Scientist: The target is futalosine hydrolase, with this sequence: MDSGNKRVLIVAAVAVEKEAVLRGLRQNSGPYDVLAAGVGPVAAAAQTAKQLASGQYQLVISTGIAGGFAGRAEMGSIVVSEAIIAADLGVNTQEGFCSLAELGYGPVRVQTPAGLAKKVTDKLRQAGLEVCSGPVLTVTTATGTAEGEAELSRRVPGAAAEAMEGYGAAWAASLFGLPSLEIRAISNQVGPRDSGRWRIKEALTVLEKAYLVLAEEL

The starting minibinder is: KLLDVSFEEFRGSDDYRELAAELAMDFLENYDDEDDPDGAMAAWRFIVAYDAGIDNDEVLEDIYELFQ

Modelled complex:
Amino acid sequence: MDSGNKRVLIVAAVAVEKEAVLRGLRQNSGPYDVLAAGVGPVAAAAQTAKQLASGQYQLVISTGIAGGFAGRAEMGSIVVSEAIIAADLGVNTQEGFCSLAELGYGPVRVQTPAGLAKKVTDKLRQAGLEVCSGPVLTVTTATGTAEGEAELSRRVPGAAAEAMEGYGAAWAASLFGLPSLEIRAISNQVGPRDSGRWRIKEALTVLEKAYLVLAEEL
Amino acid sequence: KLLDVSFEEFRGSDDYRELAAELAMDFLENYDDEDDPDGAMAAWRFIVAYDAGIDNDEVLEDIYELFQ
């Protein structure tokens, strides 16, 4: 793809994720800028929008490690977004959670272009990575219980991953009329916190490999 | 072993936060998930705090201990 001098903005939360992406990209002269925007959707949105205002971009990718939903995305795999969903943007009622969209106050979802999601998924699979595509959830309070995991799975059928930044970056992209995509390497299972089961190095290694593969495709 | 000083000496040195961040990133690059998952989590937590500009001695001490 060649959009003249327009660039791709890759948004991670923290330096170690940014460095994994940069290692995957190597010294590729392609149109990539990589930003470590901070943890959470507020930091992601603010820093993404600030960066977008200072340059000419064609695509925003939110990326990093994330929790996988059991049966959808196992540790060491990649999830490519079909949609990015603000999963806790709404109201807790006596009848359960009601999203901001259900209340009529605004969207909670940003769609990933279907052709882009398919292209990215297919290229990563061809390189031997374990990849699925599906909804990627953004939360401001990470899910720490089995009950929370089950509730989210019921509310968002097919939910594949949970992270804390995607909707912020995607929303900022939409302000500039740009498409967005989320790519996550799974480091843990969504649910009870168990630091002994987190595979951080494996996820960062898989993330690096993903960007090695994608450096020539985007 | 890589830090042959007390925690207070380390904490009081110039650029201790930048050194700790470099050590944490290097640890994550070179460790085996099966051998030291607690060390990996400590390194991850420090990197998150460092990037946020948060100065937390408990998280810093966890990094110091990894290199004893």

All structures and binding effects discussed here are predicted by computation, and none is measured.

In the first round, what does I47→V in the binder's third helix do?

Colleague: It ranks about the same, so the starting design stays as the reference, the best design so far. With either isoleucine or the smaller valine, the binder has no reliable placement on the target, leaving no contacts to compare.

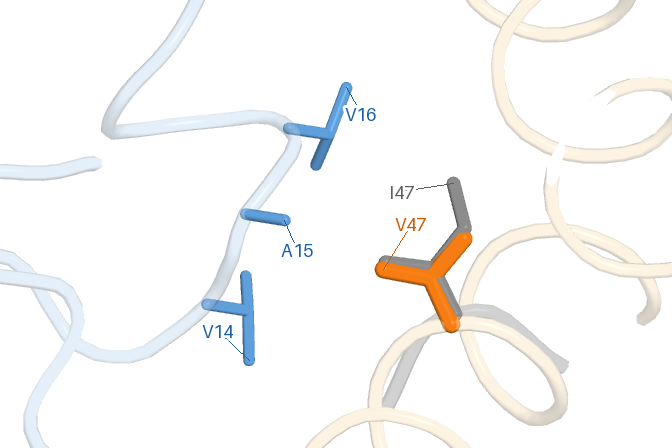
Binder substitution I47→V near target V14, A15 and V16, with the old side chain gray, the new one orange and target residues blue. Here and below, any dashes link polar atoms that lie close in one sampled model; the description keeps to bonds found in a majority of the models.

Scientist: What about I47→V together with Y31→V, in a binder loop?

Colleague: That pair ranks far higher and becomes the reference. The binder now takes a defined position, with its V31 against target K201 and its V47 against target V16. Since I47→V alone makes no difference, replacing the bulky tyrosine seems important, though it may need V47 alongside it.

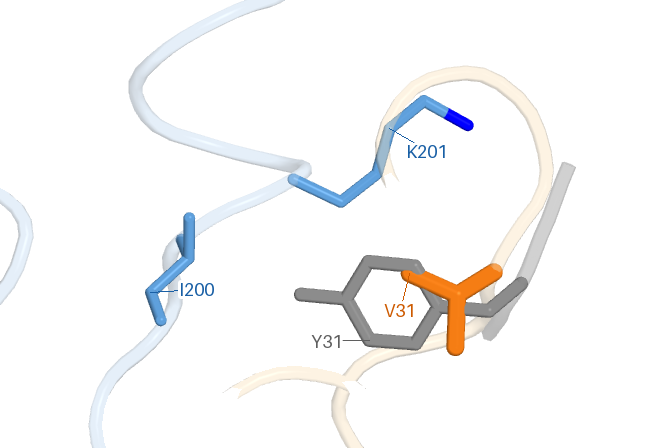
Binder substitution Y31→V, with target I200 and K201.

Scientist: How does M25→I in the second helix fare?

Colleague: It ranks lower and is dropped. Binder M25 lies against target A15, V16 and E19, whereas isoleucine keeps no consistent contact. In this setting, the branched side chain may lack methionine's flexible reach.

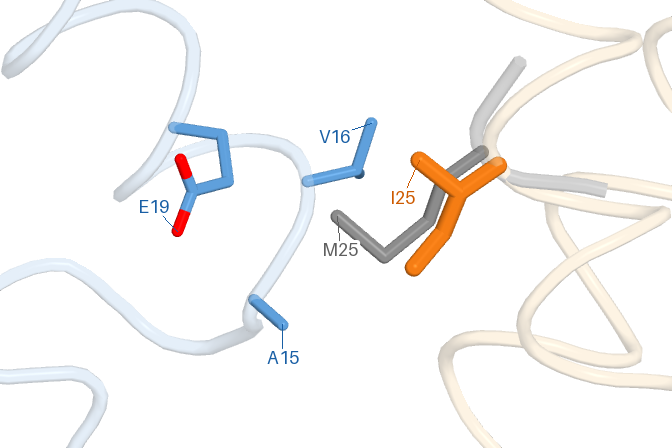
Binder substitution M25→I beside target A15, V16 and E19.

Scientist: And L28→G in the second helix, with D33→E in the loop?

Colleague: The result is far inferior by the score, so the reference stands. Binder L28 rests on target V16, while binder D33 lies along target R199, I200 and K201 and hydrogen bonds to the backbone of I200, K201 and E202. The variant cannot be placed reliably. Glycine removes a hydrophobic side chain and glutamate moves the carboxylate outward, and either could be responsible.

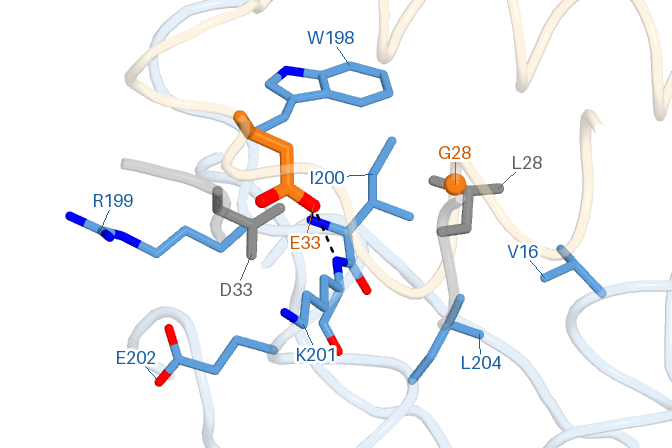
Binder substitutions L28→G and D33→E, with target V16, W198 through E202, and L204.

Scientist: What happens with E29→L, also in the second helix?

Colleague: It ranks higher and is carried forward. Binder E29 forms a salt bridge with target R23 and a backbone hydrogen bond to target K201. Leucine instead nestles among target V16, E19, A20, R23 and L204, and this broader nonpolar contact probably outweighs the lost charge pair. Elsewhere, binder F27 and A40 pick up target K201, while binder D33 loses its hold on target R199 and I200.

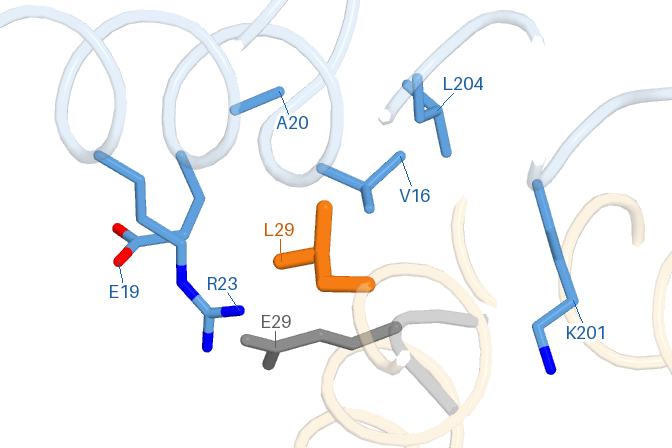
Binder substitution E29→L among target V16, E19, A20, R23, K201 and L204.

Scientist: How about D33→W in the loop plus D51→L in the third helix?

Colleague: This is expected to be a much weaker binder, and neither substitution stays. Binder D33 only grazes target K201 in this reference, but binder D51 meets target V14 and hydrogen bonds to the backbone of target A15. A leucine side chain cannot make that bond. The variant has no dependable placement, though the tryptophan could also be the cause.

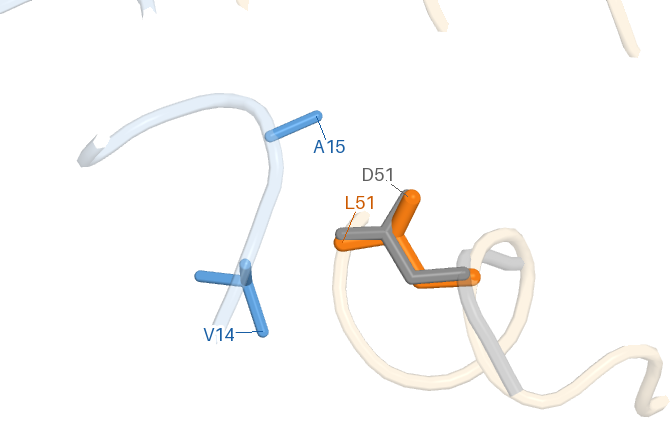
Binder substitution D51→L, overlaid on the earlier design's pose, with target V14 and A15.

Scientist: What does W44→L in the third helix do?

Colleague: It ranks far worse, so tryptophan stays. Binder W44 spans target V14, V16, E17, I65 and I200, of which leucine reaches only I200. Binder V47 and D51 also lose their packing against target V16 and V14 respectively, although binder P37 gains target G196. The broad indole ring appears to fill a space that leucine cannot.

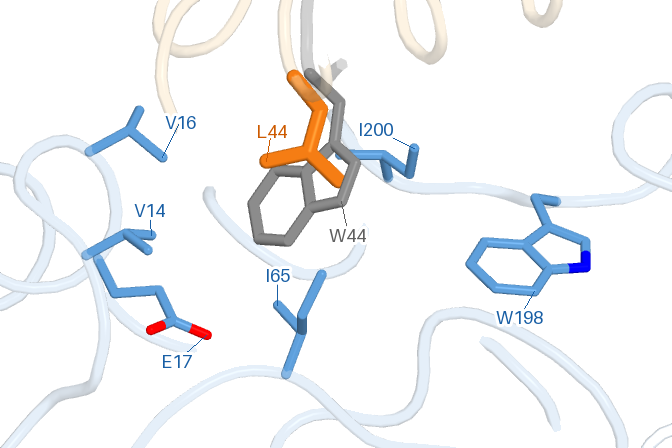
Binder substitution W44→L, with target V14, V16, E17, I65, W198 and I200.

Scientist: Suppose M25→I comes with the loop substitution E34→D?

Colleague: Together they are superior by the score and give a new reference. Binder I25 keeps only target V16 from methionine's contacts. Where binder E34 just brushes target K201, D34 forms a salt bridge with target R199. Binder D32 also pairs with target K201 and binder D33 regains target R199, while binder F27 and A40 lose target K201 and binder M41 loses target I200. A better match between acidic and basic side chains is a plausible reason. Still, E34→D is not tested alone, and the earlier M25→I round uses a different reference.

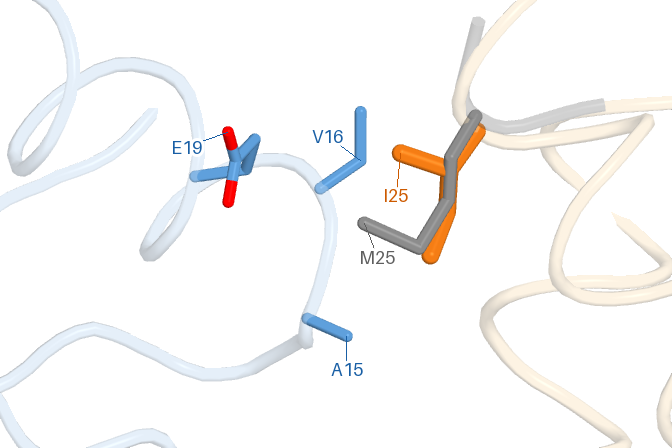
Binder substitution M25→I, with target A15, V16 and E19.

Scientist: What comes of D33→Y with V47→I?

Colleague: The pair ranks far lower and is set aside. In this reference, binder D33 again hydrogen bonds to the backbone of target I200, K201 and E202. Tyrosine bonds instead to the backbone of target S195 and W198, and binder D32 loses its salt bridge. Binder I47 keeps target V16 but loses V14. The disturbed loop is a likely cause, though the two effects cannot be separated.

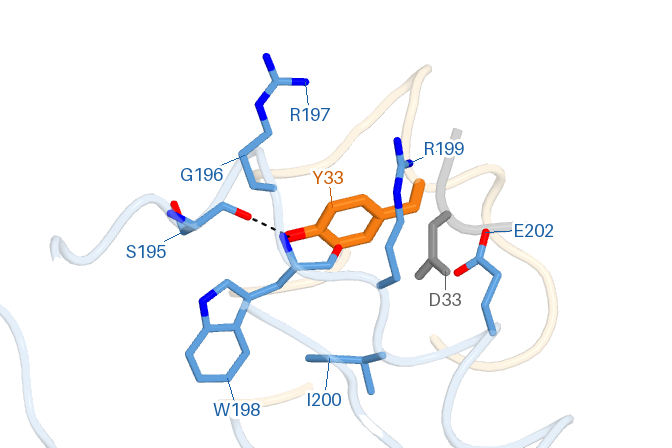
Binder substitution D33→Y, with target S195 through I200, and E202.

Scientist: And L28→V on its own?

Colleague: A much weaker binder is expected, so leucine remains. Binder L28 now touches both target V16 and I200, while valine reaches only V16, and binder V47 loses target V14. Hydrophobic character apparently is not enough without the length to span the gap.

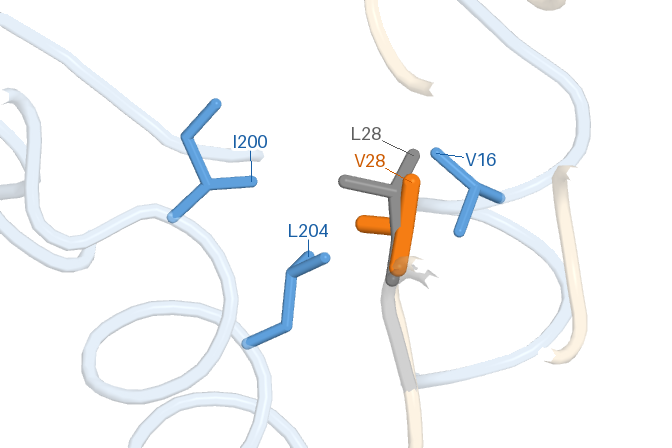
Binder substitution L28→V near target V16, I200 and L204.

Scientist: How does L28→F do alongside D33→E?

Colleague: It ranks far worse, leaving the reference unchanged. The packing of binder L28 and the hydrogen bonds of binder D33 give way to an uncertain placement. Phenylalanine may crowd the space by target V16 and I200, or glutamate may be too long for the backbone site; this round cannot say which.

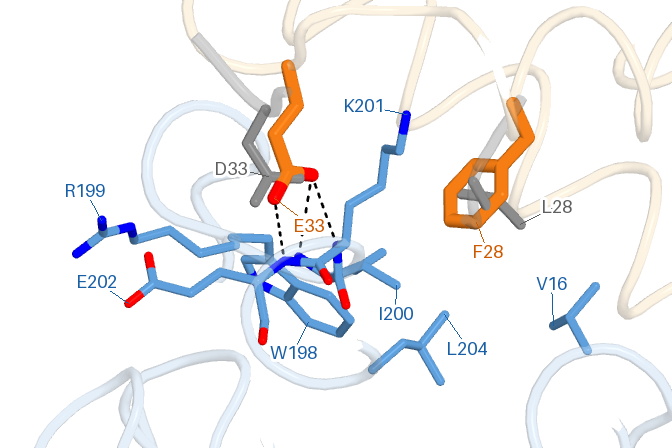
Binder substitutions L28→F and D33→E, with target V16, W198 through E202, and L204.

Scientist: What about A40→Q in the third helix?

Colleague: That is inferior by the score and is not kept. Binder A40 hardly reaches target I200, whereas glutamine lies against target K201 and hydrogen bonds to its backbone. Binder L29 and V31 gain hydrogen bonds too. However, binder L28 loses target I200, binder L29 loses target L204, and the salt bridge from binder D32 disappears. The new bonds seem worth less than the contacts they displace.

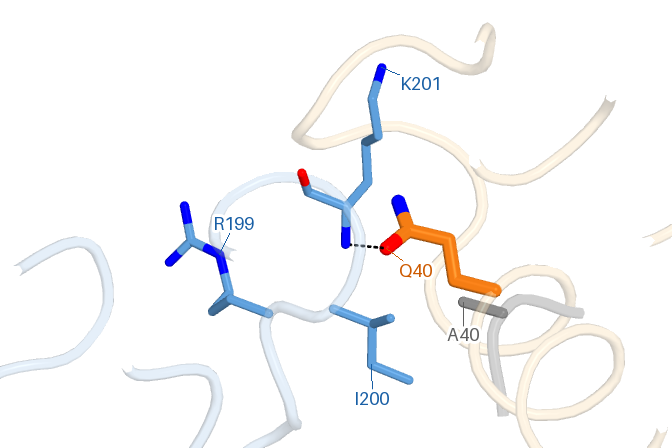
Binder substitution A40→Q beside target R199, I200 and K201.

Scientist: Where does L28→K land?

Colleague: Far lower in the ranking, and it is discarded. With leucine's contacts to target V16 and I200 gone, the binder finds no convincing position. Lysine has length, but its charge probably suits this nonpolar spot poorly.

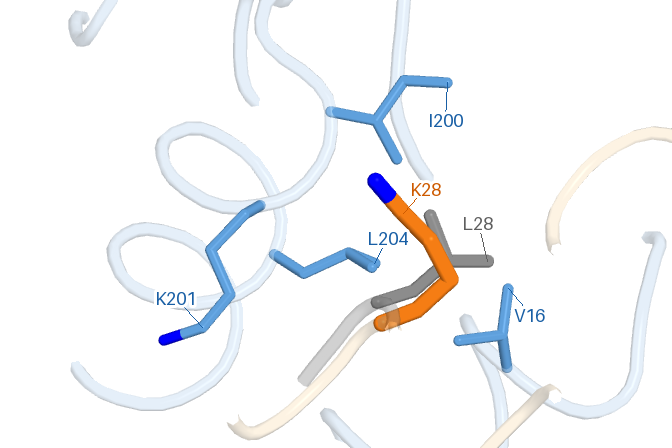
Binder substitution L28→K, with target V16, I200, K201 and L204.

Scientist: And two glutamines, D33→Q and V47→Q?

Colleague: They are far inferior by the score, so both are dropped. Binder D33 normally grips the target backbone and binder V47 covers target V14 and V16, but this variant has no trustworthy arrangement. Losing the loop charge or putting a polar group against the valines could each contribute.

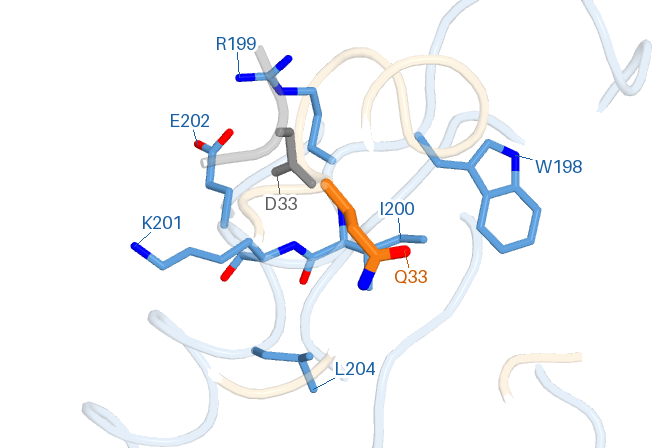
Binder substitution D33→Q, overlaid on the earlier design's pose, with target W198 through E202, and L204.

Scientist: What does D51→Q do?

Colleague: It ranks worse, and aspartate stays. Glutamine preserves the contact with target V14 and the hydrogen bond to the backbone of target A15, and adds both kinds of interaction with target A36. The contacts do not explain the decline.

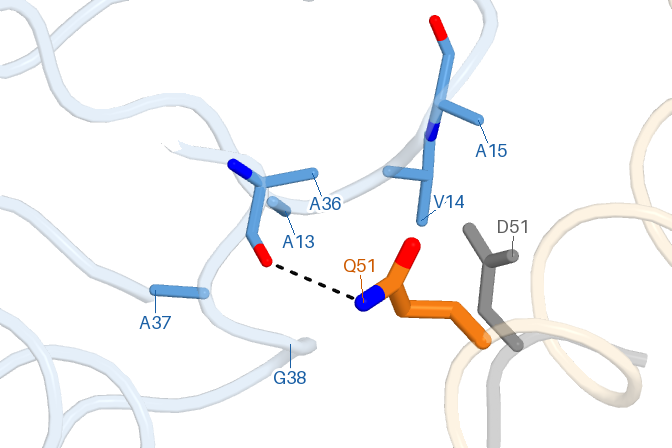
Binder substitution D51→Q, with target A13 through A15 and A36 through G38.

Scientist: How does L28→S compare with the reference?

Colleague: It is expected to bind much more weakly and is not carried forward. Leucine sits firmly against target V16 and I200, while serine only skims target V16, K201 and L204. It is probably too small and polar to fill that space.

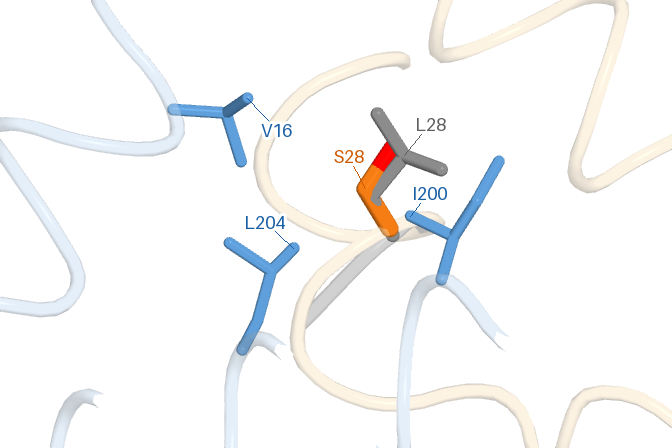
Binder substitution L28→S near target V16, I200 and L204.

Scientist: What about V47→M?

Colleague: The ranking is essentially unchanged, and the reference keeps valine. Methionine gives up target V14 and V16 for a glancing contact with target A15, while binder V48 gains target V39. Those changes may offset each other.

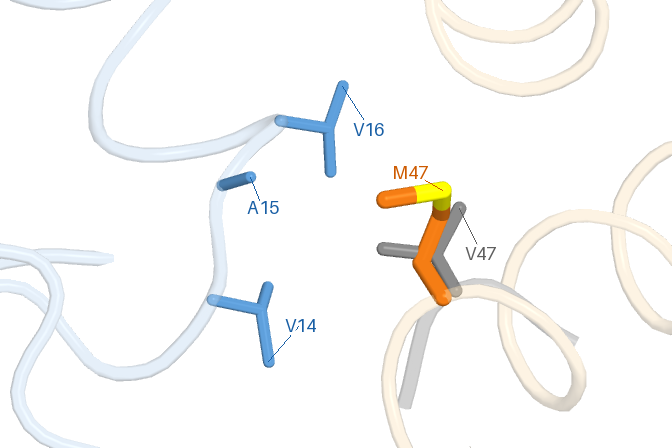
Binder substitution V47→M, with target V14, A15 and V16.

Scientist: And A21→H in the second helix?

Colleague: It ranks better and becomes the reference. Binder A21 has no lasting contact with the target, and histidine only brushes target A15. So light a contact does not clearly account for the gain.

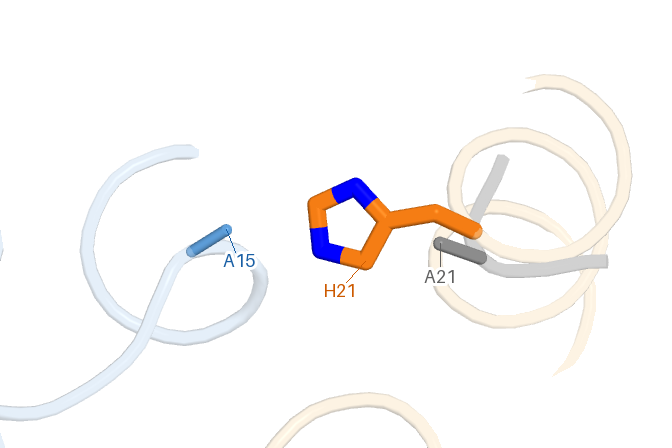
Binder substitution A21→H beside target A15.

Scientist: Which design comes out best overall?

Colleague: The one carrying A21→H, M25→I, E29→L, Y31→V, E34→D and I47→V. It ranks far higher than the start and has a confidently predicted interface. Its sequence is: KLLDVSFEEFRGSDDYRELAHELAIDFLLNVDDDDDPDGAMAAWRFVVAYDAGIDNDEVLEDIYELFQ

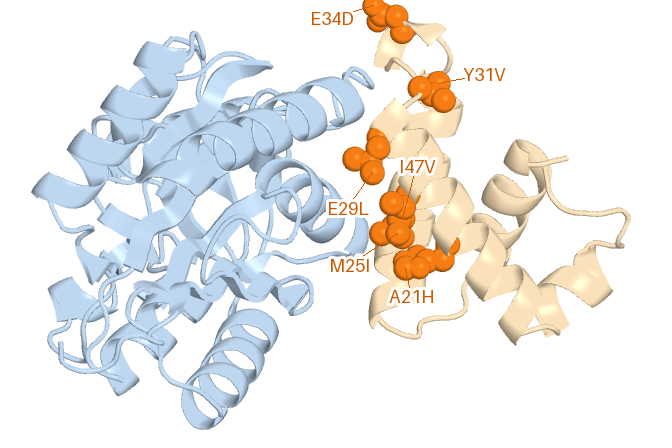
The whole final complex, with the target pale blue, the binder pale orange and side chains that differ from the start as orange spheres.

Scientist: What does this target want from a binder?

Colleague: The predictions favor a hydrophobic center over target V16 and I200, with acidic residues at its edges. Binder W44 supplies a broad aromatic surface, and binder L28 supplies the nonpolar reach to touch both of those target residues. Leucine at binder position 29 extends the patch toward target A20, R23 and L204. In the final design, binder I25 meets target A15, V16 and E19, although isoleucine is not shown to help by itself, and binder M41 rests on target W198. Binder position 47 accepts valine or methionine.

At the edges, the favored loop has binder D32 and D34 paired with target K201 and R199 respectively, and binder D33 hydrogen bonded to the target backbone from I200 to E202, despite the like charge of E202. Every replacement of binder D33 ranks far lower, but each comes with another substitution, so its own importance is an inference. Aspartate is preferred to glutamine at binder position 51, by the backbone of target A15. Valine is favored over tyrosine at binder position 31, and histidine over alanine at 21.

The predictions argue against shrinking binder W44, putting a shorter, polar or charged residue in place of binder L28, and adding hydrogen bonds at the cost of existing packing and salt bridges, as A40→Q does.